A nanobody against a HicB family antitoxin

The starting design is a 122-residue nanobody that lies against a helix and a neighboring loop of a type II toxin-antitoxin system HicB family antitoxin from Chloroflexota. The structures and binding outcomes described here are computed predictions, and none comes from an assay.

Target: MMNSAVALDEAVIPVTVDYLEQDRVYKVSCPMLPGCHAWGRTLDAAIQAMPDNVRAMIAARLANGSPVPTSLAHLRADTRLVIRVVPA

Starting binder, numbered sequentially rather than by an antibody scheme: QVQLQESGGGLVQAGGSLRLSCAASGSTSLILAMGWYRQAPGKEREFVATITKPGDLFYADSVKGRFTISRDNAKNTVYLQMNSLKPEDTAVYYCAVIALSFSRSEGFKRYWGQGTQVTVSS

Folding the sequences together gives this model.
Amino acid sequence: MMNSAVALDEAVIPVTVDYLEQDRVYKVSCPMLPGCHAWGRTLDAAIQAMPDNVRAMIAARLANGSPVPTSLAHLRADTRLVIRVVPA
Amino acid sequence: QVQLQESGGGLVQAGGSLRLSCAASGSTSLILAMGWYRQAPGKEREFVATITKPGDLFYADSVKGRFTISRDNAKNTVYLQMNSLKPEDTAVYYCAVIALSFSRSEGFKRYWGQGTQVTVSS
């Protein structure tokens, strides 16, 4: 017996990647939210930190009245943020 | 379900200092940002400062260099150190929190404290 499929509640967050050679760290940045960054000694660590940093930056913009893209202004707590690396 | 309690307001002469505190309780693990707003009589409530969960700091231009926001994560408490106070800083100061929301219609929820009066005399 096949159960009905449940649609995943996901939001795709594009990021660009820089490797900072002097500091030997990766920096990921979200073009949709200027100023939203995460750093890591590995690319995976920087990517894994990005969902929390995205949510925190949205909260900061909501607090100070700065614009938030409509797709991000209503993210639910249980929405999975999927980080997609895009070209710079 | 976040409850906020401000303290530290009062009367101070221009040029003086005050330190406000705001303790959060309840669903504190959902908090994304804590901060301060103020409202003077006859004016709209305005943003003052916020600190995000990762530690980023944001200030209104009118208070930069004079006010400092900080926090104590163990106590779920945010502080506002206000130096070089001016009569224009007179207002009710409100602690505010933005937290994650599990509502189908809202992803974020804002919570307010009851406010604490700051009066700066000439």
């Amino acid at each position: 017996m096949m159960n009905s499929a449940v649609a995943l509640d996901e939001a795709v967050i594009p990021v660009t990647v820089d490797y900072l050679e002097q500091d030997r760290v990766y920096k990921v940045s979200c073009p949709m939210l200027p100023g939203c960054h995460a750093w890591g000694r590995t690319l995976d660590a920087a990517i894994q930190a990005m969902p929390d940093n995205v949510r925190a930056m949205i909260a900061a913009r909501l607090a100070n009245g700065s614009p938030v893209p409509t797709s991000l202004a209503h993210l639910r707590a249980d929405t999975r943020l999927v980080i997609r690396v895009v070209p710079a | 379900q976040v409850q906020l309690q401000e303290s530290g307001g009062g009367l101070v002469q221009a040029g003086g200092s005050l330190r406000l505190s705001c303790a959060a309780s309840g669903s504190t693990s959902l908090i994304l940002a804590m901060g301060w707003y103020r409202q003077a009589p006859g004016k709209e409530r305005e943003f003052v400062a916020t600190i995000t969960k990762p530690g980023d700091l944001f200030y209104a231009d009118s208070v930069k260099g004079r006010f400092t926001i900080s926090r104590d994560n163990a106590k779920n408490t945010v502080y506002l150190q206000m130096n070089s106070l001016k009569p224009e800083d007179t207002a009710v100061y409100y602690c505010a929190v933005i937290a994650l929301s599990f509502s189908r219609s809202e992803g974020f929820k804002r919570y307010w404290g009851q406010g604490t009066q700051v009066t700066v005399s000439s």

The target's helix presents a largely nonpolar face from Ala56 to Ala63, which the binder covers with all three CDRs and with framework residues Tyr37 and Phe47. CDR3 also reaches the target's loop around Ala77. Each variant is compared with the parent, the best design so far.

The first variant is A33L/L100V. Ala33 in CDR1 grazes the target's Ala59, and Leu100 in CDR3 rests on the target's Arg55 and Ala77. If these edits are applied, predicted binding falls sharply. No reliable pose emerges, so crowding at 33 cannot be told apart from lost reach at 100.

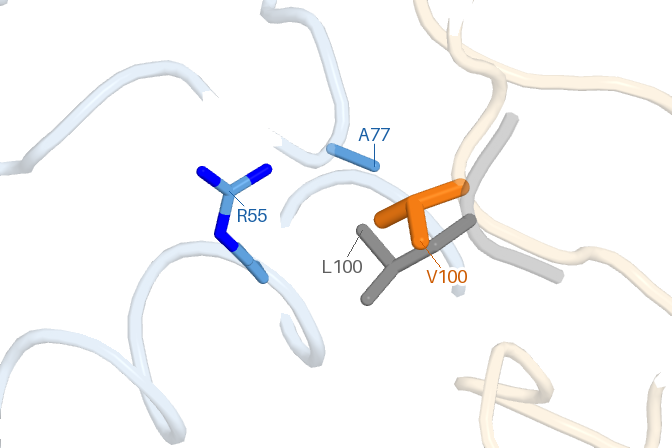
L100V beside the target's Arg55 and Ala77, with the old side chain gray, the new one orange and target residues blue. Each close-up shows one of several predicted models, with close polar atoms joined by dashes; the text counts only contacts that most of the models share.

In D56I/F102R, Asp56 of CDR2 has no lasting target contact, while Phe102 of CDR3 lies against the target's Ala77. If these edits are made, binding is likely to be far poorer. Neither new residue engages steadily, and the binder's Ser101 loses its backbone hydrogen bond to Ala77, although Arg104 gains one to the target's Arg76. Another positive charge near Arg76 may be a poor substitute for a ring.

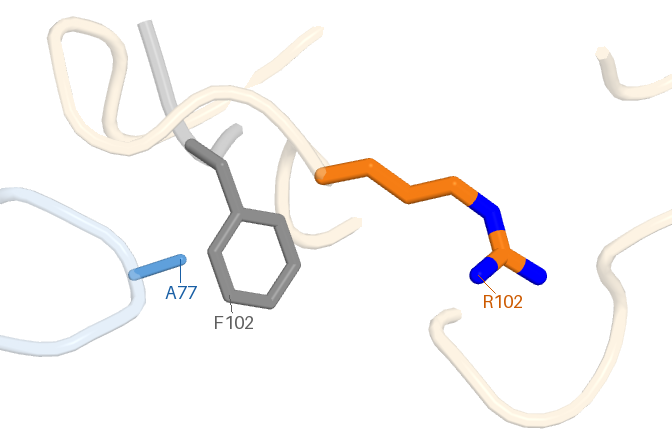
F102R beside the target's Ala77.

F102Y/S105D alters the same ring on the target's Ala77, along with Ser105, which has no steady partner. Edited this way, the binder is expected to bind more strongly, and this variant becomes the parent. Tyr102 keeps the packing, while Asp105 finds no lasting contact. The backbone hydrogen bond from Ser101 gives way to one between the binder's Gly107 and the target's Leu75, and Arg104 no longer sits close to the target's like-charged Arg76. A resettled CDR3 with less repulsion could explain the gain.

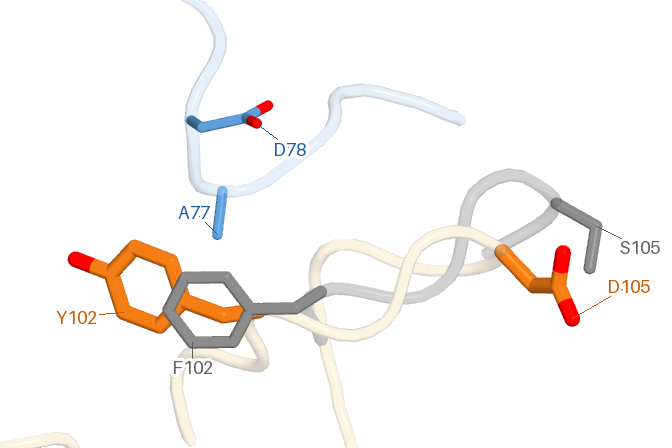
F102Y/S105D beside the target's Ala77 and Asp78.

Next comes A33L/T50W/S101T. Ala33 and Ser101 lightly touch the target's Ala59 and Ala77, respectively, and Thr50 of CDR2 meets its Ala63. Put simply, the edits make the modelled binder stick much less tightly. Leu33 and Trp50 both pack on the helix, Trp50 hydrogen-bonds to the target's Asn64, and Thr101 makes a backbone bond to Ala77. Yet the binder's Tyr37 and Phe47 lose their packing, suggesting that the added bulk props the framework away.

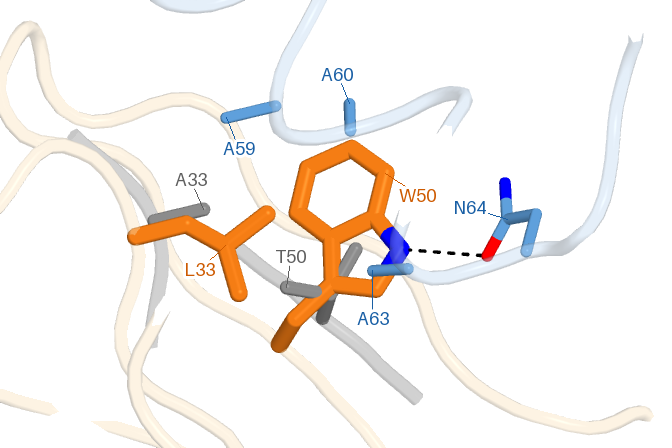
T50W and A33L beside the target's Ala59, Ala60, Ala63 and Asn64.

L32N/D56Y/S101T replaces Leu32, which covers the target's Arg55 and Ala59, and Asp56 and Ser101, which brush its Met57 and Ala77, respectively. The combination leaves predicted binding about unchanged, and the parent stays. Asn32 retains only Arg55, Tyr56 hydrogen-bonds to the target's Asn53, and a backbone bond from Thr101 to Ala77 replaces that of Gly107. Gains and losses plausibly cancel.

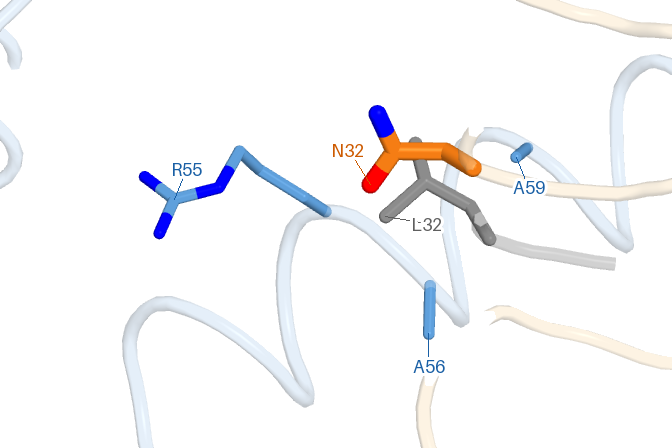
L32N beside the target's Arg55, Ala56 and Ala59.

I98Y/F108H changes two CDR3 residues, with Ile98 on the target's Ala59, Leu62 and Ala63, and Phe108 on its Ile58 and Leu62. With these edits applied, computed binding drops steeply. Both replacements still reach Leu62, and Tyr98 hydrogen-bonds to its backbone, but the pose shifts and the binder's Gly107 and Arg110 lose their hydrogen bonds. More polar rings seem ill suited to this greasy patch.

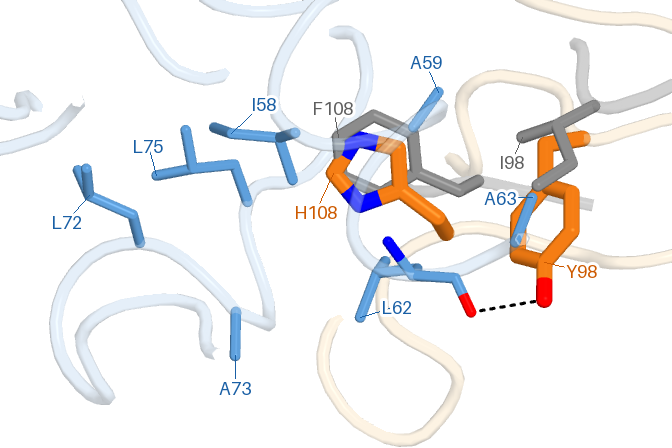
F108H and I98Y beside the target's Ile58, Ala59, Leu62, Ala63 and Leu75.

In T50Y/R104F/R110H, Thr50 sits on the target's Ala63, Arg104 skims its Arg76, and Arg110 hydrogen-bonds to its Leu62 backbone. Once these edits are made, binding is likely to be much poorer. The model settles on no dependable pose. Tyrosine may crowd the helix, and histidine may be too short for the hydrogen bond.

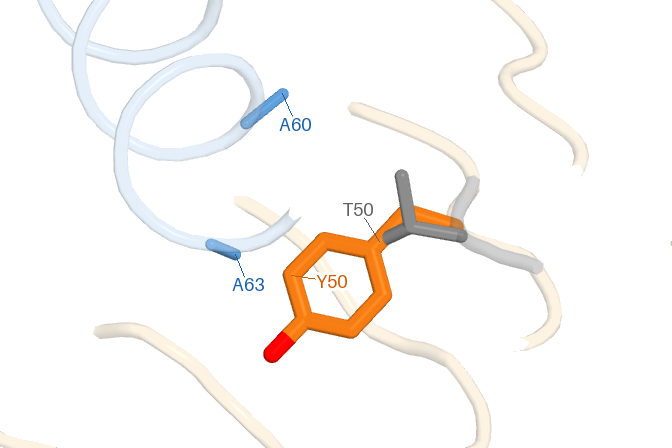
T50Y beside the target's Ala60 and Ala63.

L32D/P54W removes Leu32 from the target's Arg55 and Ala59, and Pro54 of CDR2 from its Asn53 and Ala56. So edited, the binder is predicted to bind far less strongly. Its placement becomes uncertain, perhaps because a charge and a large ring fit badly against small nonpolar side chains.

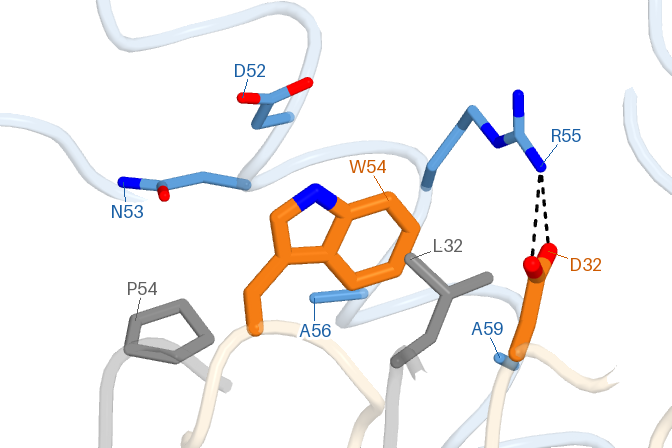
L32D/P54W beside the target's Asn53, Arg55, Ala56 and Ala59.

Y102P/F108W exchanges the rings lying on the target's Ala77 and on its Ile58 and Leu62. In short, the modelled binder holds on much less tightly. No trustworthy pose results. Proline could distort CDR3, and tryptophan could overfill the space at 108.

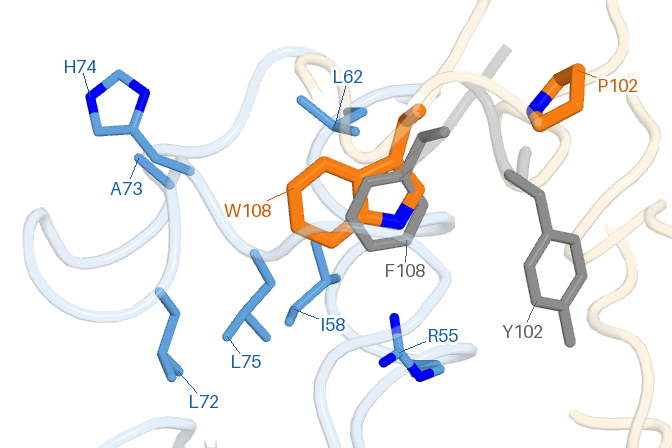
F108W and Y102P beside target residues including Ile58, Leu62 and Leu75.

P54L/I98F/G107V involves Pro54 on the target's Asn53 and Ala56, Ile98 on its Ala59, Leu62 and Ala63, and Gly107, backbone-bonded to its Leu75. These edits greatly weaken predicted binding. Without a convincing pose the cause stays open, though each adds bulk at an existing contact.

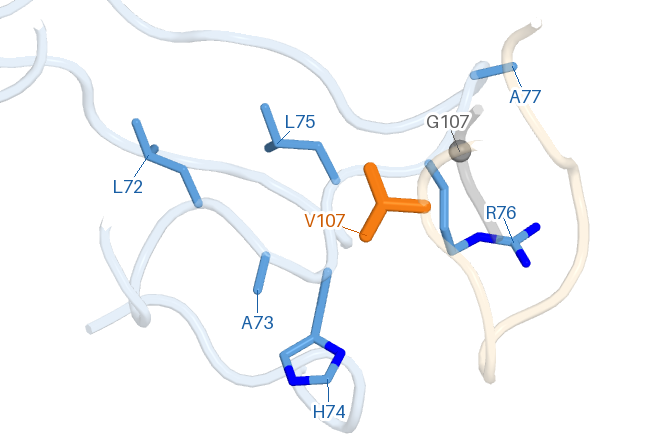
G107V beside the target's Leu72 through Ala77.

L32S/T50I/I98F acts along the target's helix, where Leu32 meets Arg55 and Ala59, Thr50 meets Ala63, and Ile98 spans Ala59, Leu62 and Ala63. If it is applied, binding is expected to go down a long way. Ser32 makes only glancing contact, Ile50 moves to Ala60, and Phe98 misses Leu62. The binder's Gly107 and Arg110 lose their hydrogen bonds and Arg104 returns toward the target's Arg76, which suggests a poorly seated CDR3.

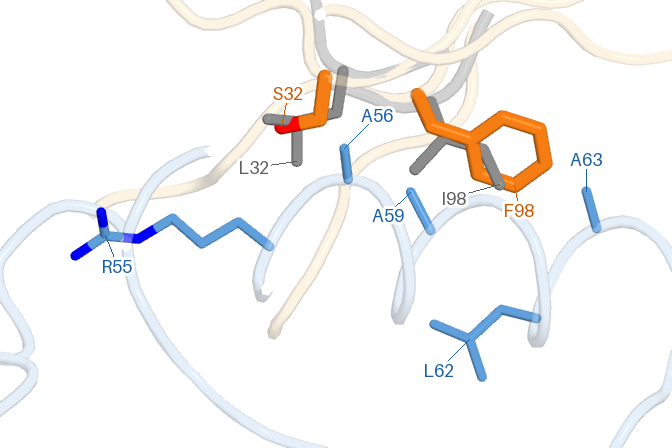
I98F and L32S beside the target's Arg55, Ala56, Ala59, Leu62 and Ala63.

In A33V/T52S/E106P, Ala33 grazes the target's Ala59, Thr52 grazes its Ala56 and Ala60, and Glu106 has no steady contact. If these edits are made, binding is likely to be better, and the variant becomes the parent. Val33 packs on Ala59 and Ala60, Ser52 still brushes Ala56, and Pro106 lightly meets the target's Ala73 and Leu75. The binder's Phe108 gains Ala59, though Tyr37, Phe47 and Thr50 stop packing on Ala63. Valine may fill a gap too small for leucine, and proline may steady CDR3, but neither effect is isolated.

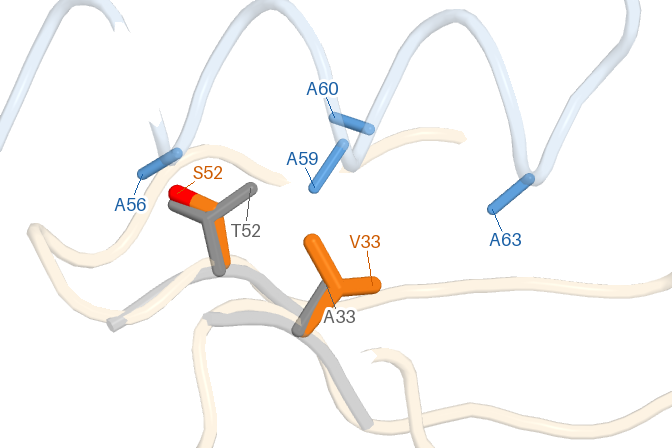
A33V and T52S beside the target's Ala56, Ala59, Ala60 and Ala63.

D56E/D105F changes Asp56, faintly touching the target's Gly35 and Met57, and Asp105, which now lies against its Arg76. With these edits the binder is predicted to bind less strongly, so the parent stands. Glu56 behaves much like aspartate, and Phe105 packs on the target's His74 and Arg76. The added packing may not repay the loss of a negative charge beside arginine.

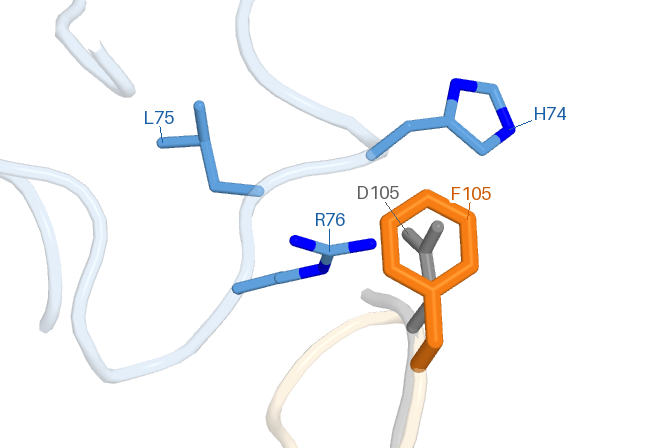
D105F beside the target's His74, Leu75 and Arg76.

S52D/G107I replaces Ser52, just touching the target's Ala56, and Gly107, backbone-bonded to its Leu75. Put plainly, the binder is expected to stick far less tightly. It adopts a different pose, with Asp52 disengaged and Ile107 on the target's Gly35. Together with the valine variant, this suggests that 107 has little room for a branched side chain.

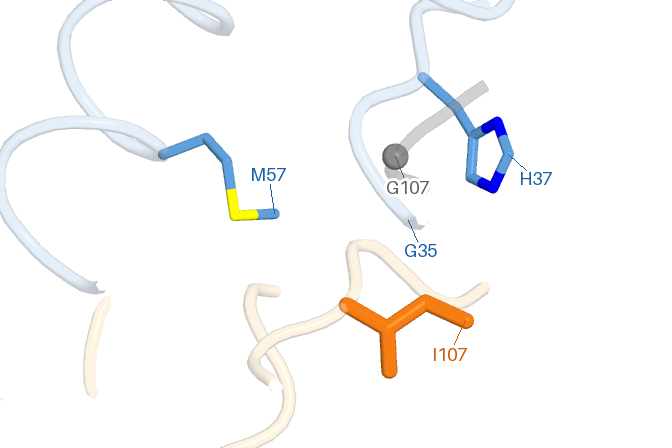
G107I near the target's Gly35, His37 and Met57, with the old binder laid onto the new pose.

I98V/F108Y trims Ile98, on the target's Ala59, Leu62 and Ala63, and adds a hydroxyl to Phe108, on its Ile58, Ala59 and Leu62. The pair markedly weakens computed binding. Val98 reaches only Ala59, while Tyr108 keeps the same partners. Lost nonpolar contact, a poorly accommodated hydroxyl or both could be responsible.

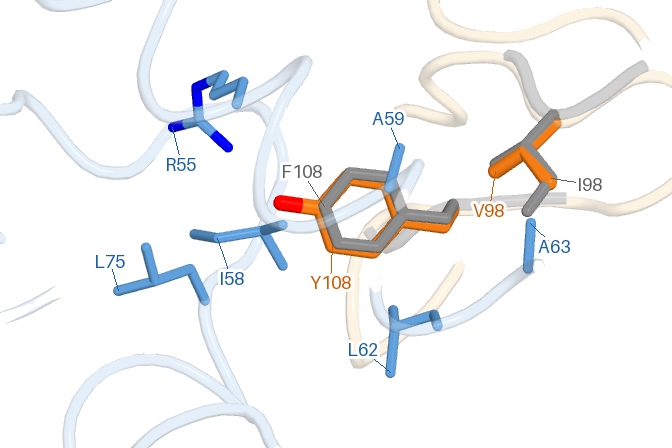
F108Y and I98V beside the target's Arg55, Ile58, Ala59, Leu62, Ala63 and Leu75.

P54T/P106G removes Pro54, on the target's Asn53 and Ala56, and Pro106, lightly against its Ala73 and Leu75. If these edits are applied, predicted binding goes down. Thr54 loses Ala56, Gly106 loses Ala73, and both loops probably become more flexible.

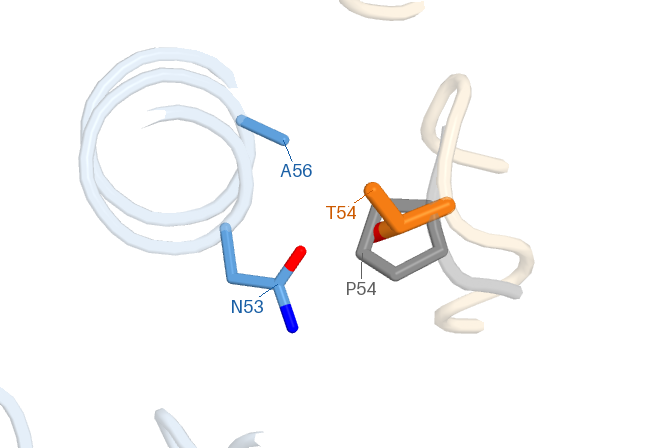
P54T beside the target's Asn53 and Ala56.

The best design overall carries A33V/T52S/F102Y/S105D/E106P. It is predicted to bind far better than the starting design, with a confidently modelled interface.

Final binder: QVQLQESGGGLVQAGGSLRLSCAASGSTSLILVMGWYRQAPGKEREFVATISKPGDLFYADSVKGRFTISRDNAKNTVYLQMNSLKPEDTAVYYCAVIALSYSRDPGFKRYWGQGTQVTVSS

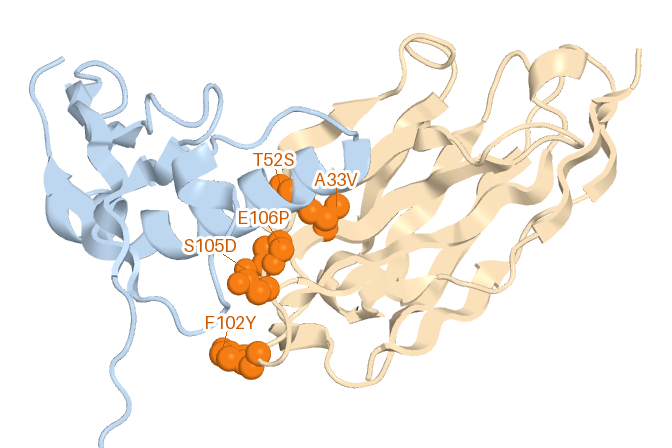
The whole final complex, with the target pale blue, the binder pale orange and side chains that differ from the start as orange spheres.

On this target, the predictions favor closely fitted nonpolar side chains over the alanine-rich helix. The binder's Ile98 and Phe108 cover the patch around the target's Leu62, flanked by Leu32, Val33, Pro54 and Phe58, while Tyr37 and Arg110 hydrogen-bond to the helix backbone. Along the target's loop, they favor an aromatic ring at binder position 102 against Ala77, aspartate at 105 beside Arg76, proline at 106, and glycine at 107 bonding to Leu75.

The predictions disfavor bulky residues at binder positions 33, 50 and 54, branched ones at 107, and every replacement tried at 98 and 108. Because the edits always come in groups, these preferences are inferences, but they suggest that fit counts for more here than added contact.